Client: The target is the bacterial ribosome-associated translation inhibitor RaiA: MLPVQITVRDFDLSPAVEDHIRKRAEKLTRVCRRVSSCRVVIELPQKHKHQGKLYNVRLDITVPGKELAVTRKCDEDIYVAIRDAFNAVERQLEEHSHIRQGRVKTHHHVMHGYVARLIAKEGYGFIRGVDGTEYYFSITNVHYPHFNQLLVGDAVEYTAEAVNEGWQAHHVVRERYNNHAEL

The starting binder is a nanobody: EVQLLESGGGEVQPGGSLRLSCAASGFTLGRYVMSWYRQAPGKQREWVSTILPKGYTGYAESVKGRFTISRDNAKNTLYLQMSSLRAEDTAVYYCARSERRPDDGTSIDAEFVWGQGTLVTVKP

Here is the predicted structure of the unmutated complex.
């Protein structure tokens, strides 16, 4: 039910480990029902094999209005690396789901940030504000240019609304700073 | 041949100050979102500060009030002025430029252009 994307670098993942990942990812929906996707990246960054194998596990979890990411460097046990990564995300999701606010208005003020991530196939993305907060936005929140013309790294202006699962940006407009030569 | 070259790291006592520099070549620094990140051993790379083309700045909560990002567009150089340094500030500090990528209708993660890093050590 929950979409889980597993990317593995520099080794083959056993079916048993894959099943373990999928079971842990499914538990995330018990912590937060609004989890919409889970991306797992596992890598083995060691080239020379005289040192122990150290697995790094990264999780990218998407909920409406927020993306969470966890990176761990572990000893040689891939199951421990996976456990630690999922435990960290579960704690973040539990903290997030305890924030039970209805509509809270934090609007009017023009904020500044940049497009940090686009999930163009799904029609949404995230802005990192100069305040360090990530703000969810979708195609319906973009005023100019059309959503499909936004690029990662574009500086934007927007307004923000606190929503149940984080922050949402509205009236997103790409900043105009190119009154000069294109060089 | 876009390049970012950090310098200014070193050892410092708690409470001390350092100024990091990032010399940019192959592009006009002031036209890009520029950031500092840091990574302590065994930890995830962590956002520190960002400056936008129009000059707006932002800071991670852990460094707010102690660090100042700035740039000199004539020298094509980004700076991080660090003061009131603490042991937890020990890390390799990286200069980063946002990478602009055309949208091709797939999921696209941001890809930054990174420098090689400069080590800051705050002695306990």
């Amino acid at each position: 039910m929950l979409p889980v994307q597993i990317t593995v670098r520099d080794f083959d993942l056993s079916p048993a480990v894959e099943d373990h990942i999928r079971k842990r990812a499914e538990k995330l929906t018990r912590v937060c029902r609004r989890v919409s996707s889970c991306r797992v990246v596992i890598e083995l960054p060691q080239k020379h094999k005289h040192q122990g194998k150290l697995y790094n596990v990264r999780l990218d979890i998407t909920v409406p209005g927020k993306e969470l990411a966890v990176t761990r460097k572990c000893d040689e046990d891939i199951y421990v690396a996976i456990r630690d990564a999922f435990n960290a995300v579960e704690r973040q999701l539990e903290e997030h789901s305890h924030i039970r606010q209805g509509r809270v208005k934090t609007h009017h003020h023009v904020m500044h940030g940049y497009v940090a991530r686009l999930i163009a196939k799904e029609g949404y993305g995230f802005i990192r504000g100069v305040d360090g907060t990530e703000y969810y936005f979708s195609i319906t929140n973009v005023h100019y240019p059309h959503f499909n013309q936004l690029l990662v790294g574009d500086a934007v202006e927007y307004t923000a609304e606190a929503v149940n699962e984080g922050w949402q940006a509205h009236h997103v407009v790409r900043e105009r700073y190119n009154n000069h030569a294109e060089l | 041949e876009v390049q970012l070259l950090e310098s200014g790291g070193g050892e410092v006592q708690p409470g001390g100050s350092l100024r990091l520099s990032c010399a940019a070549s192959g592009f006009t620094l002031g036209r890009y979102v520029m950031s500092w990140y840091r990574q302590a051993p065994g930890k995830q790379r962590e956002w520190v500060s960002t400056i936008l083309p129009k000059g707006y700045t932002g800071y991670a909560e852990s460094v707010k009030g102690r660090f100042t990002i700035s740039r000199d567009n004539a020298k094509n150089t980004l700076y991080l002025q660090m003061s009131s340094l603490r042991a937890e500030d020990t890390a390799v500090y990286y200069c980063a430029r946002s990478e602009r990528r055309p949208d091709d209708g797939t999921s696209i993660d941001a890809e930054f252009v990174w420098g090689q890093g400069t080590l800051v050590t705050v002695k306990p």

How does it sit on the target?

Consultant: The predictions cannot place it with confidence, so it has no dependable contacts to describe. All structures and binding effects here, however plausible, are computed rather than measured. Each round is compared with the template, meaning the best design so far. Substitutions are always in the binder, and numbering runs sequentially along each chain, not by an antibody scheme.

Client: Would the nanobody bind better or worse after Leu52Tyr?

Consultant: Worse, by the prediction. This CDR2 substitution trades an aliphatic side chain for a larger ring with a hydroxyl. Neither version has a reliable pose, so contacts cannot explain the loss.

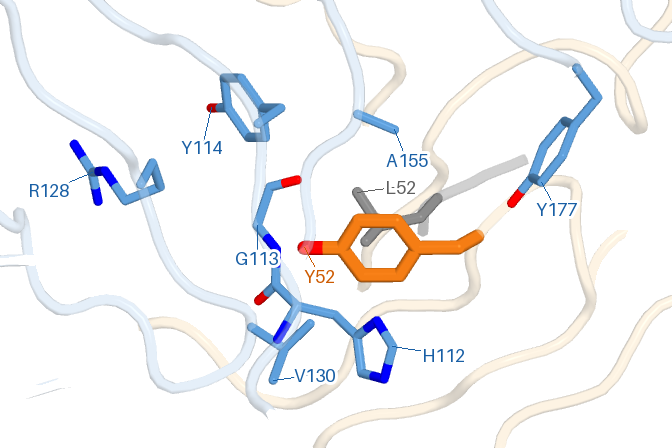
Leu52Tyr, with the old side chain gray, the new one orange and target residues blue, including His112, Tyr114 and Val130. The close-ups each come from a single predicted structure, whose polar contacts are dashed; a bond that most other predictions lack is treated as absent in the text.

Client: Does Gly58Met+Arg100Trp strengthen binding?

Consultant: No, predicted binding gets weaker. CDR2 gains a side chain where it had none, and CDR3 swaps a positive charge for a bulky aromatic. The placement stays uncertain, and neither change can be blamed alone.

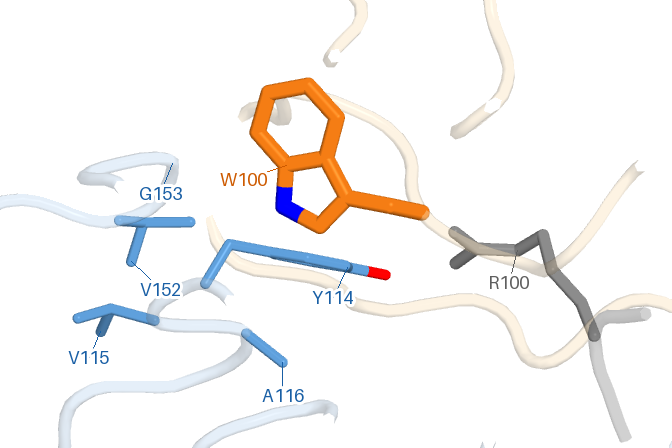
Arg100Trp, with the old binder laid onto the new pose, near target Tyr114, Ala116 and Val152.

Client: Verdict on Tyr56Leu+Ser107Phe?

Consultant: Detrimental, as modelled. The pair removes an aromatic ring from CDR2 and puts one in place of a small polar residue in CDR3. No trustworthy interface emerges to show why it fares worse.

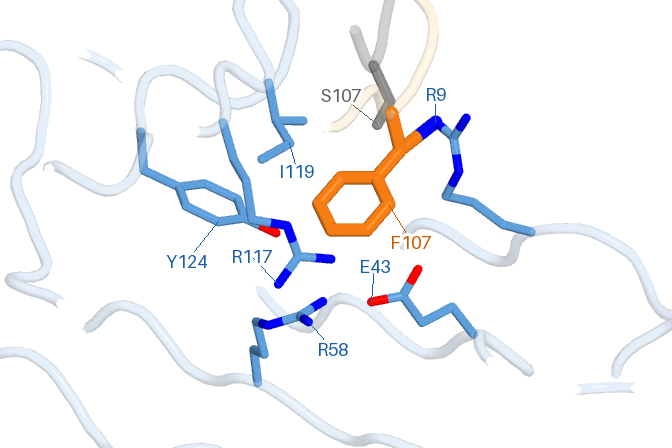
Ser107Phe, with the old binder laid onto the new pose, near target Arg117, Ile119 and Tyr124.

Client: Is Leu52Met+Arg100Phe expected to keep, gain or lose binding?

Consultant: It is expected to lose binding. Methionine keeps position 52 hydrophobic but makes it more flexible, while phenylalanine removes the charge at 100. The binder still finds no definite site, leaving the cause open.

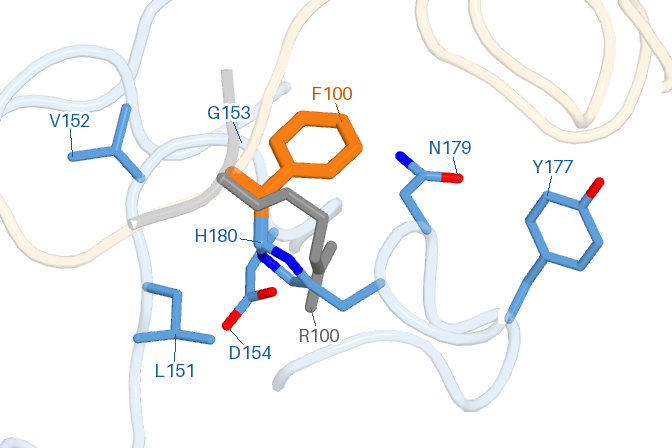
Arg100Phe, with target residues including Leu151, Asp154 and Tyr177.

Client: Would binding be better or worse after Gly58Leu+Arg100Pro?

Consultant: Worse, the prediction suggests. Both substitutions restrict the backbone, in CDR2 and CDR3 respectively, but without a credible pose I cannot tie that to the result. The starting design remains the template.

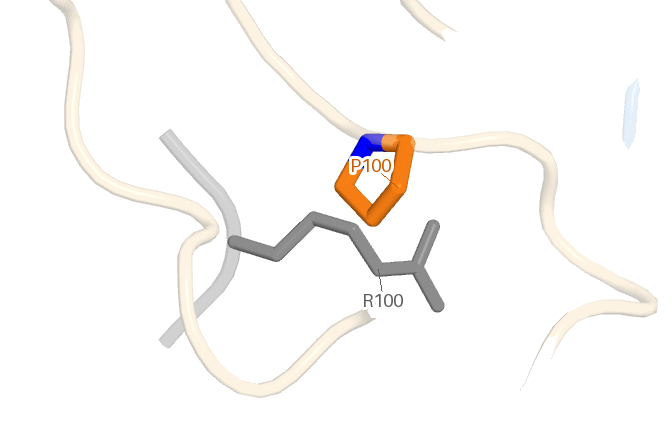
Arg100Pro, with the old binder laid onto the new pose and no target residue close enough to draw.

Client: Does Thr57Phe+Asp103Ala strengthen binding?

Consultant: Yes, predicted binding is far stronger, and the binder now takes a well-defined position. In CDR3, Ala103 rests against target Leu118, a hydrophobic neighbour that plausibly suits a methyl group better than a carboxylate. In CDR2, Phe57 only grazes target Val130. This round cannot divide the credit, and both substitutions enter the template.

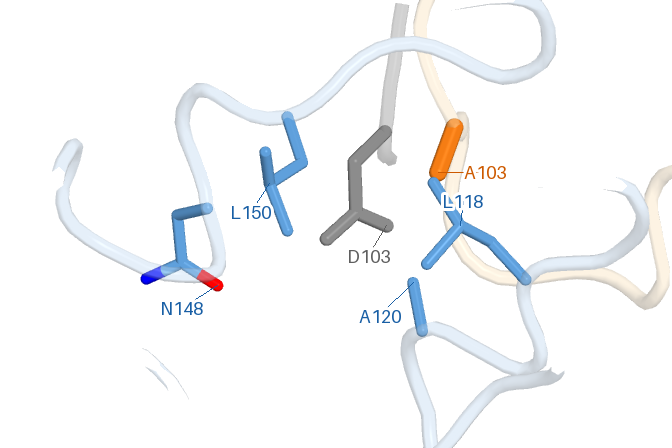
Asp103Ala, with target Leu118, Ala120, Asn148 and Leu150.

Client: Verdict on Phe57Val?

Consultant: Strongly detrimental in the prediction. Valine brushes target Val130 much as phenylalanine does, so that contact explains little. Elsewhere, binder Arg100 comes close to target Arg174, putting two positive charges together. That may contribute, and it suggests the ring influences how the wider interface settles.

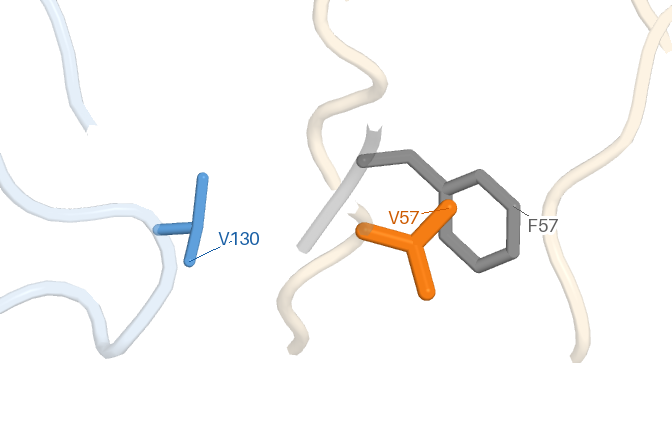
Phe57Val beside target Val130.

Client: Should Tyr59Trp+Gly105Asp keep, gain or lose binding?

Consultant: It is predicted to keep about the same binding, though the pose shifts. In CDR2, Tyr59's faint contact with target Val130 becomes a hydrogen bond between their backbones. In CDR3, Gly105 skims target Ala120 and Lys121, whereas Asp105 has no lasting partner, and binder Ile108 loses its packing against target Val152. Gains and losses may cancel. The template is unchanged.

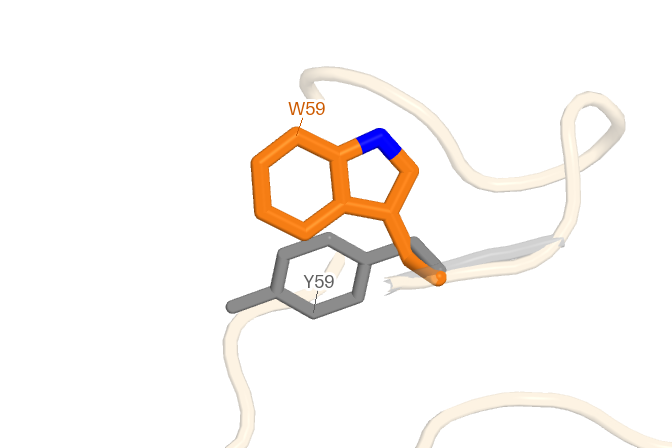
Tyr59Trp, with the old binder laid onto the new pose and no target residue within drawing range.

Client: Better or worse after Gly58Tyr+Ser107His?

Consultant: Far worse, as computed. In the template, Gly58 lightly touches target Val130, and Ser107 lies at the edge of target Arg117, Leu118 and Ile119. With rings at both positions, the binder can no longer be placed reliably. One or both sites may lack room for the bulk.

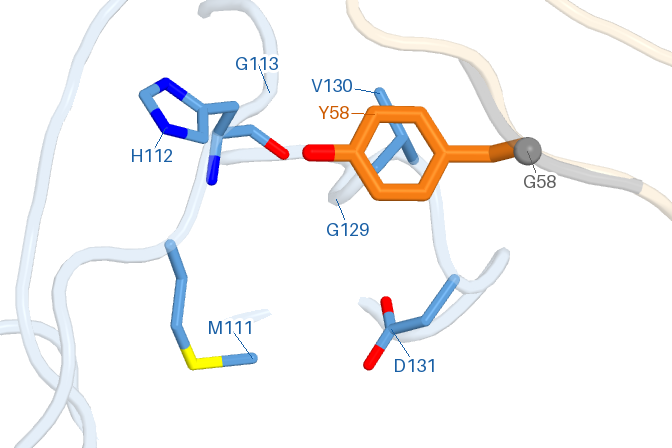
Gly58Tyr, with the variant laid onto the earlier design's pose, near target His112, Val130 and Asp131.

Client: Does Pro53Ser strengthen binding?

Consultant: No, modelled binding gets much weaker. Pro53 in CDR2 sits against target Ala155, and with serine the pose becomes uncertain. Proline offers a nonpolar ring and a constrained backbone, so a flexible, polar replacement probably costs packing, loop shape or both.

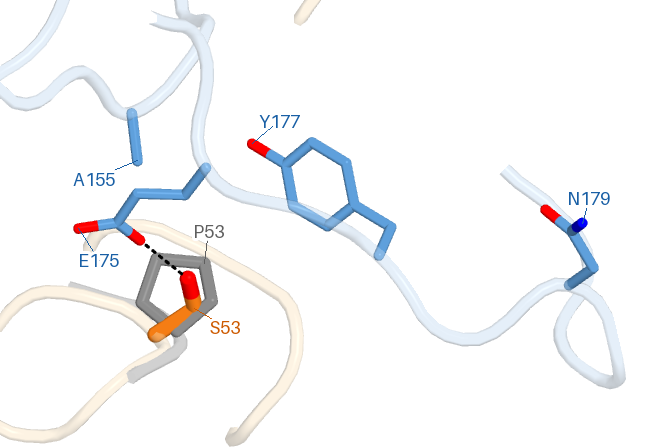
Pro53Ser, with target Ala155, Glu175, Tyr177 and Asn179.

Client: Verdict on Pro53Gly+Arg101Gly?

Consultant: Predicted to be severely detrimental. The template has Pro53 against target Ala155 and a backbone hydrogen bond from CDR3's Arg101 to the backbone of target Val152, while the variant has no dependable pose. Glycine could make that bond too, so looser loops are a plausible cause. Losing the proline might be enough, given the serine result.

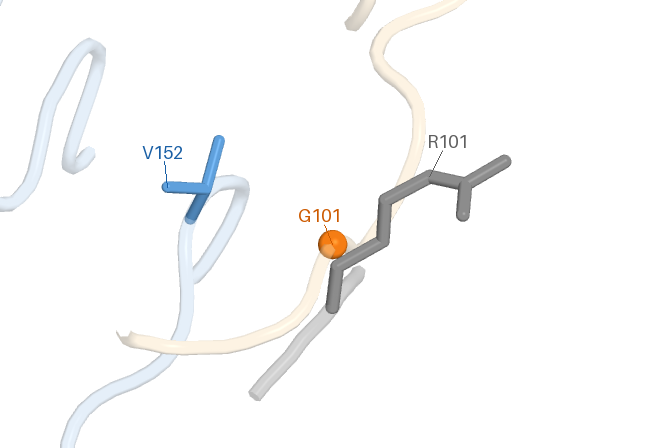
Arg101Gly beside target Val152.

Client: Is Leu52Trp+Asp109Phe likely to keep, gain or lose binding?

Consultant: It is expected to lose a great deal. Leu52 nestles against target His112, Gly113 and Val130, and CDR3's Asp109 lies against target Arg117. After the change, no clear binding mode remains. Tryptophan may overfill the first site, and phenylalanine removes a negative charge beside an arginine, but their effects are not separated.

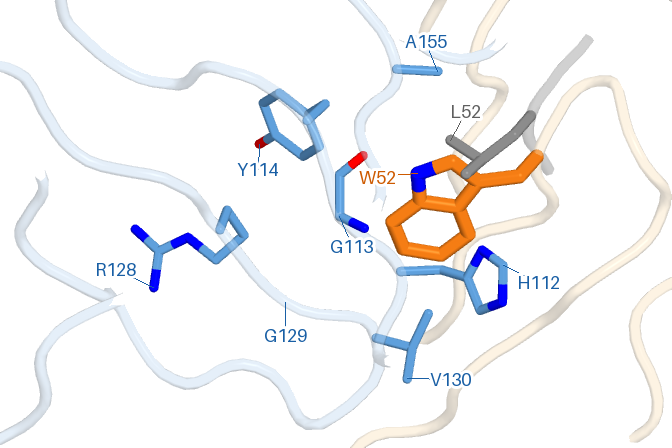
Leu52Trp, with target residues including His112, Gly113 and Val130.

Client: Would the binder do better or worse after Phe57Thr?

Consultant: Much worse, according to the prediction. This restores the starting threonine while keeping Ala103, which shows that Phe57 matters in its own right. Either side chain makes only marginal contact with target Val130, but binder Arg31 in CDR1 now loses its packing on target Tyr177. As with valine, a smaller, branched residue alters contacts elsewhere, so I infer that the ring supports the interface indirectly.

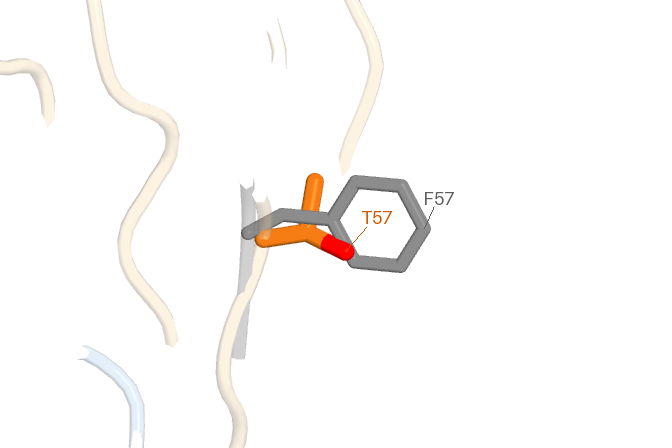
Phe57Thr, with the old binder laid onto the new pose and no target residue near enough to show.

Client: Does Pro102Arg+Ile108Gly strengthen binding?

Consultant: Yes, it strengthens predicted binding, although the contacts do not explain why. Pro102 packs against target Leu151, which Arg102 scarcely reaches. Ile108 has a backbone hydrogen bond with target Leu118 and leans on target Val152, while Gly108 holds no steady contact in this variant. Both changes give CDR3 more backbone freedom, which might relieve strain. They join the template together.

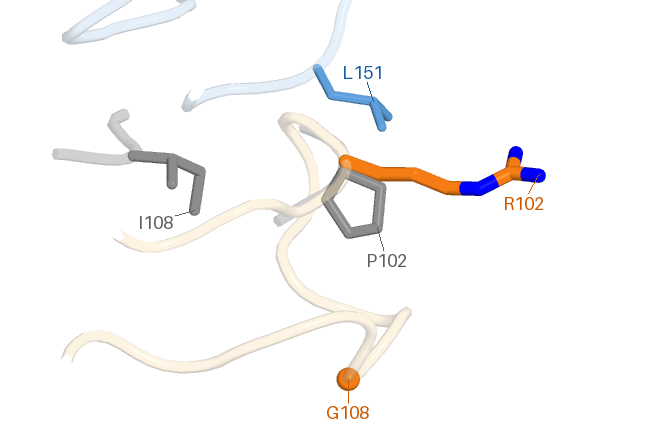
Pro102Arg+Ile108Gly, with the old binder laid onto the new pose, near target Leu151.

Client: Verdict on Ser98Val?

Consultant: Beneficial, as modelled. Near the start of CDR3, Ser98 hardly meets target Tyr114, whereas valine packs against it. A compact, nonpolar side chain probably covers the aromatic ring better than a small hydroxyl-bearing one. This substitution stands alone, so it earns the credit, and it is carried forward.

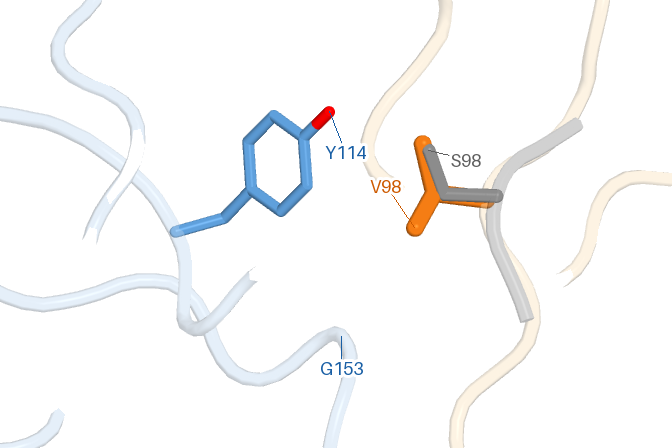
Ser98Val, with target Tyr114 and Gly153.

Client: Would you expect Tyr56Leu+Arg102Ile to keep, gain or lose binding?

Consultant: The prediction is that it loses binding. Leu56 lies against target His112, as Tyr56 does, and Ile102 makes fuller contact with target Leu151 than arginine does, so the contacts alone do not account for the drop. Tyrosine may pair better with the histidine ring, or position 102 may prefer a polar residue. The template stays as it is.

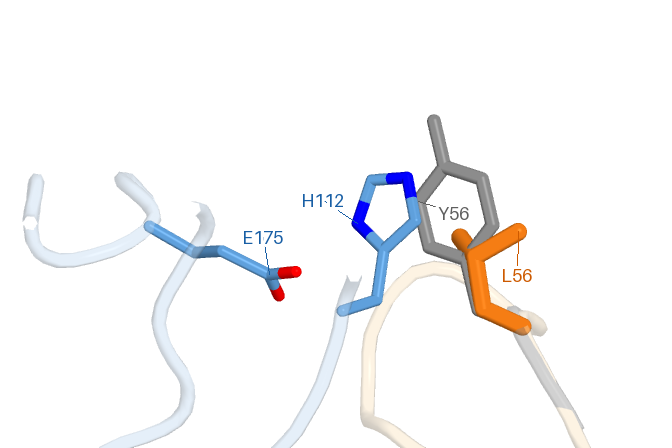
Tyr56Leu, with target His112 and Glu175.

Client: Which design ranks best overall?

Consultant: The one carrying Thr57Phe+Ser98Val+Pro102Arg+Asp103Ala+Ile108Gly: EVQLLESGGGEVQPGGSLRLSCAASGFTLGRYVMSWYRQAPGKQREWVSTILPKGYFGYAESVKGRFTISRDNAKNTLYLQMSSLRAEDTAVYYCARVERRRADGTSGDAEFVWGQGTLVTVKP

Its predicted binding is far better than the starting design's, and its interface is modelled with confidence, spanning several target strands and nearby loops.

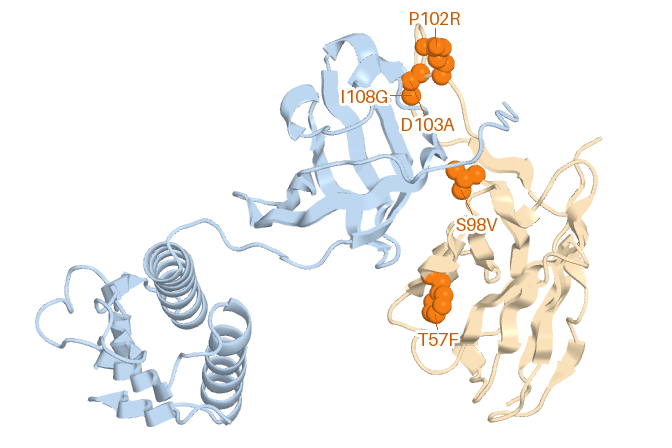
The whole final complex, with the target pale blue, the binder pale orange and the side chains that differ from the start as orange spheres.

Client: What does this target want from a binder?

Consultant: The predictions favor a CDR3 that combines backbone hydrogen bonds with matched charges. In the final design, binder Arg101, Gly108 and Ala110 bond to the backbones of target Val152, Leu118 and Ala116 respectively, although the Gly108 bond is not steady when that glycine first appears. Binder Arg100 forms a salt bridge with target Asp154 while lying along target Leu151, Gly153 and Leu183, and binder Asp109 forms another with target Arg117.

They also favor compact nonpolar side chains against the strands: binder Val33 and Val98 on target Tyr114, binder Leu52 on target His112 and Gly113, and binder Pro53 on target Ala155. Binder Ala103 on target Leu118 fits that pattern, though its own contribution is never isolated. Position 57 does best with phenylalanine despite its slight direct contact, and Arg102 and Gly108 are favored as a pair.

Around these, binder Tyr56 meets target His112, binder Lys54 meets target Glu175, and binder Arg31 packs and hydrogen bonds with target Tyr177 and His180. Framework Trp47 covers target Asp131 and Gly132.

The predictions argue most directly against valine or threonine at 57, serine at 53 and tyrosine at 52. Adding bulk at 58 or 107, putting leucine at 56 and removing the charge at 100 or 109 also look unfavorable, but that evidence comes only from paired substitutions.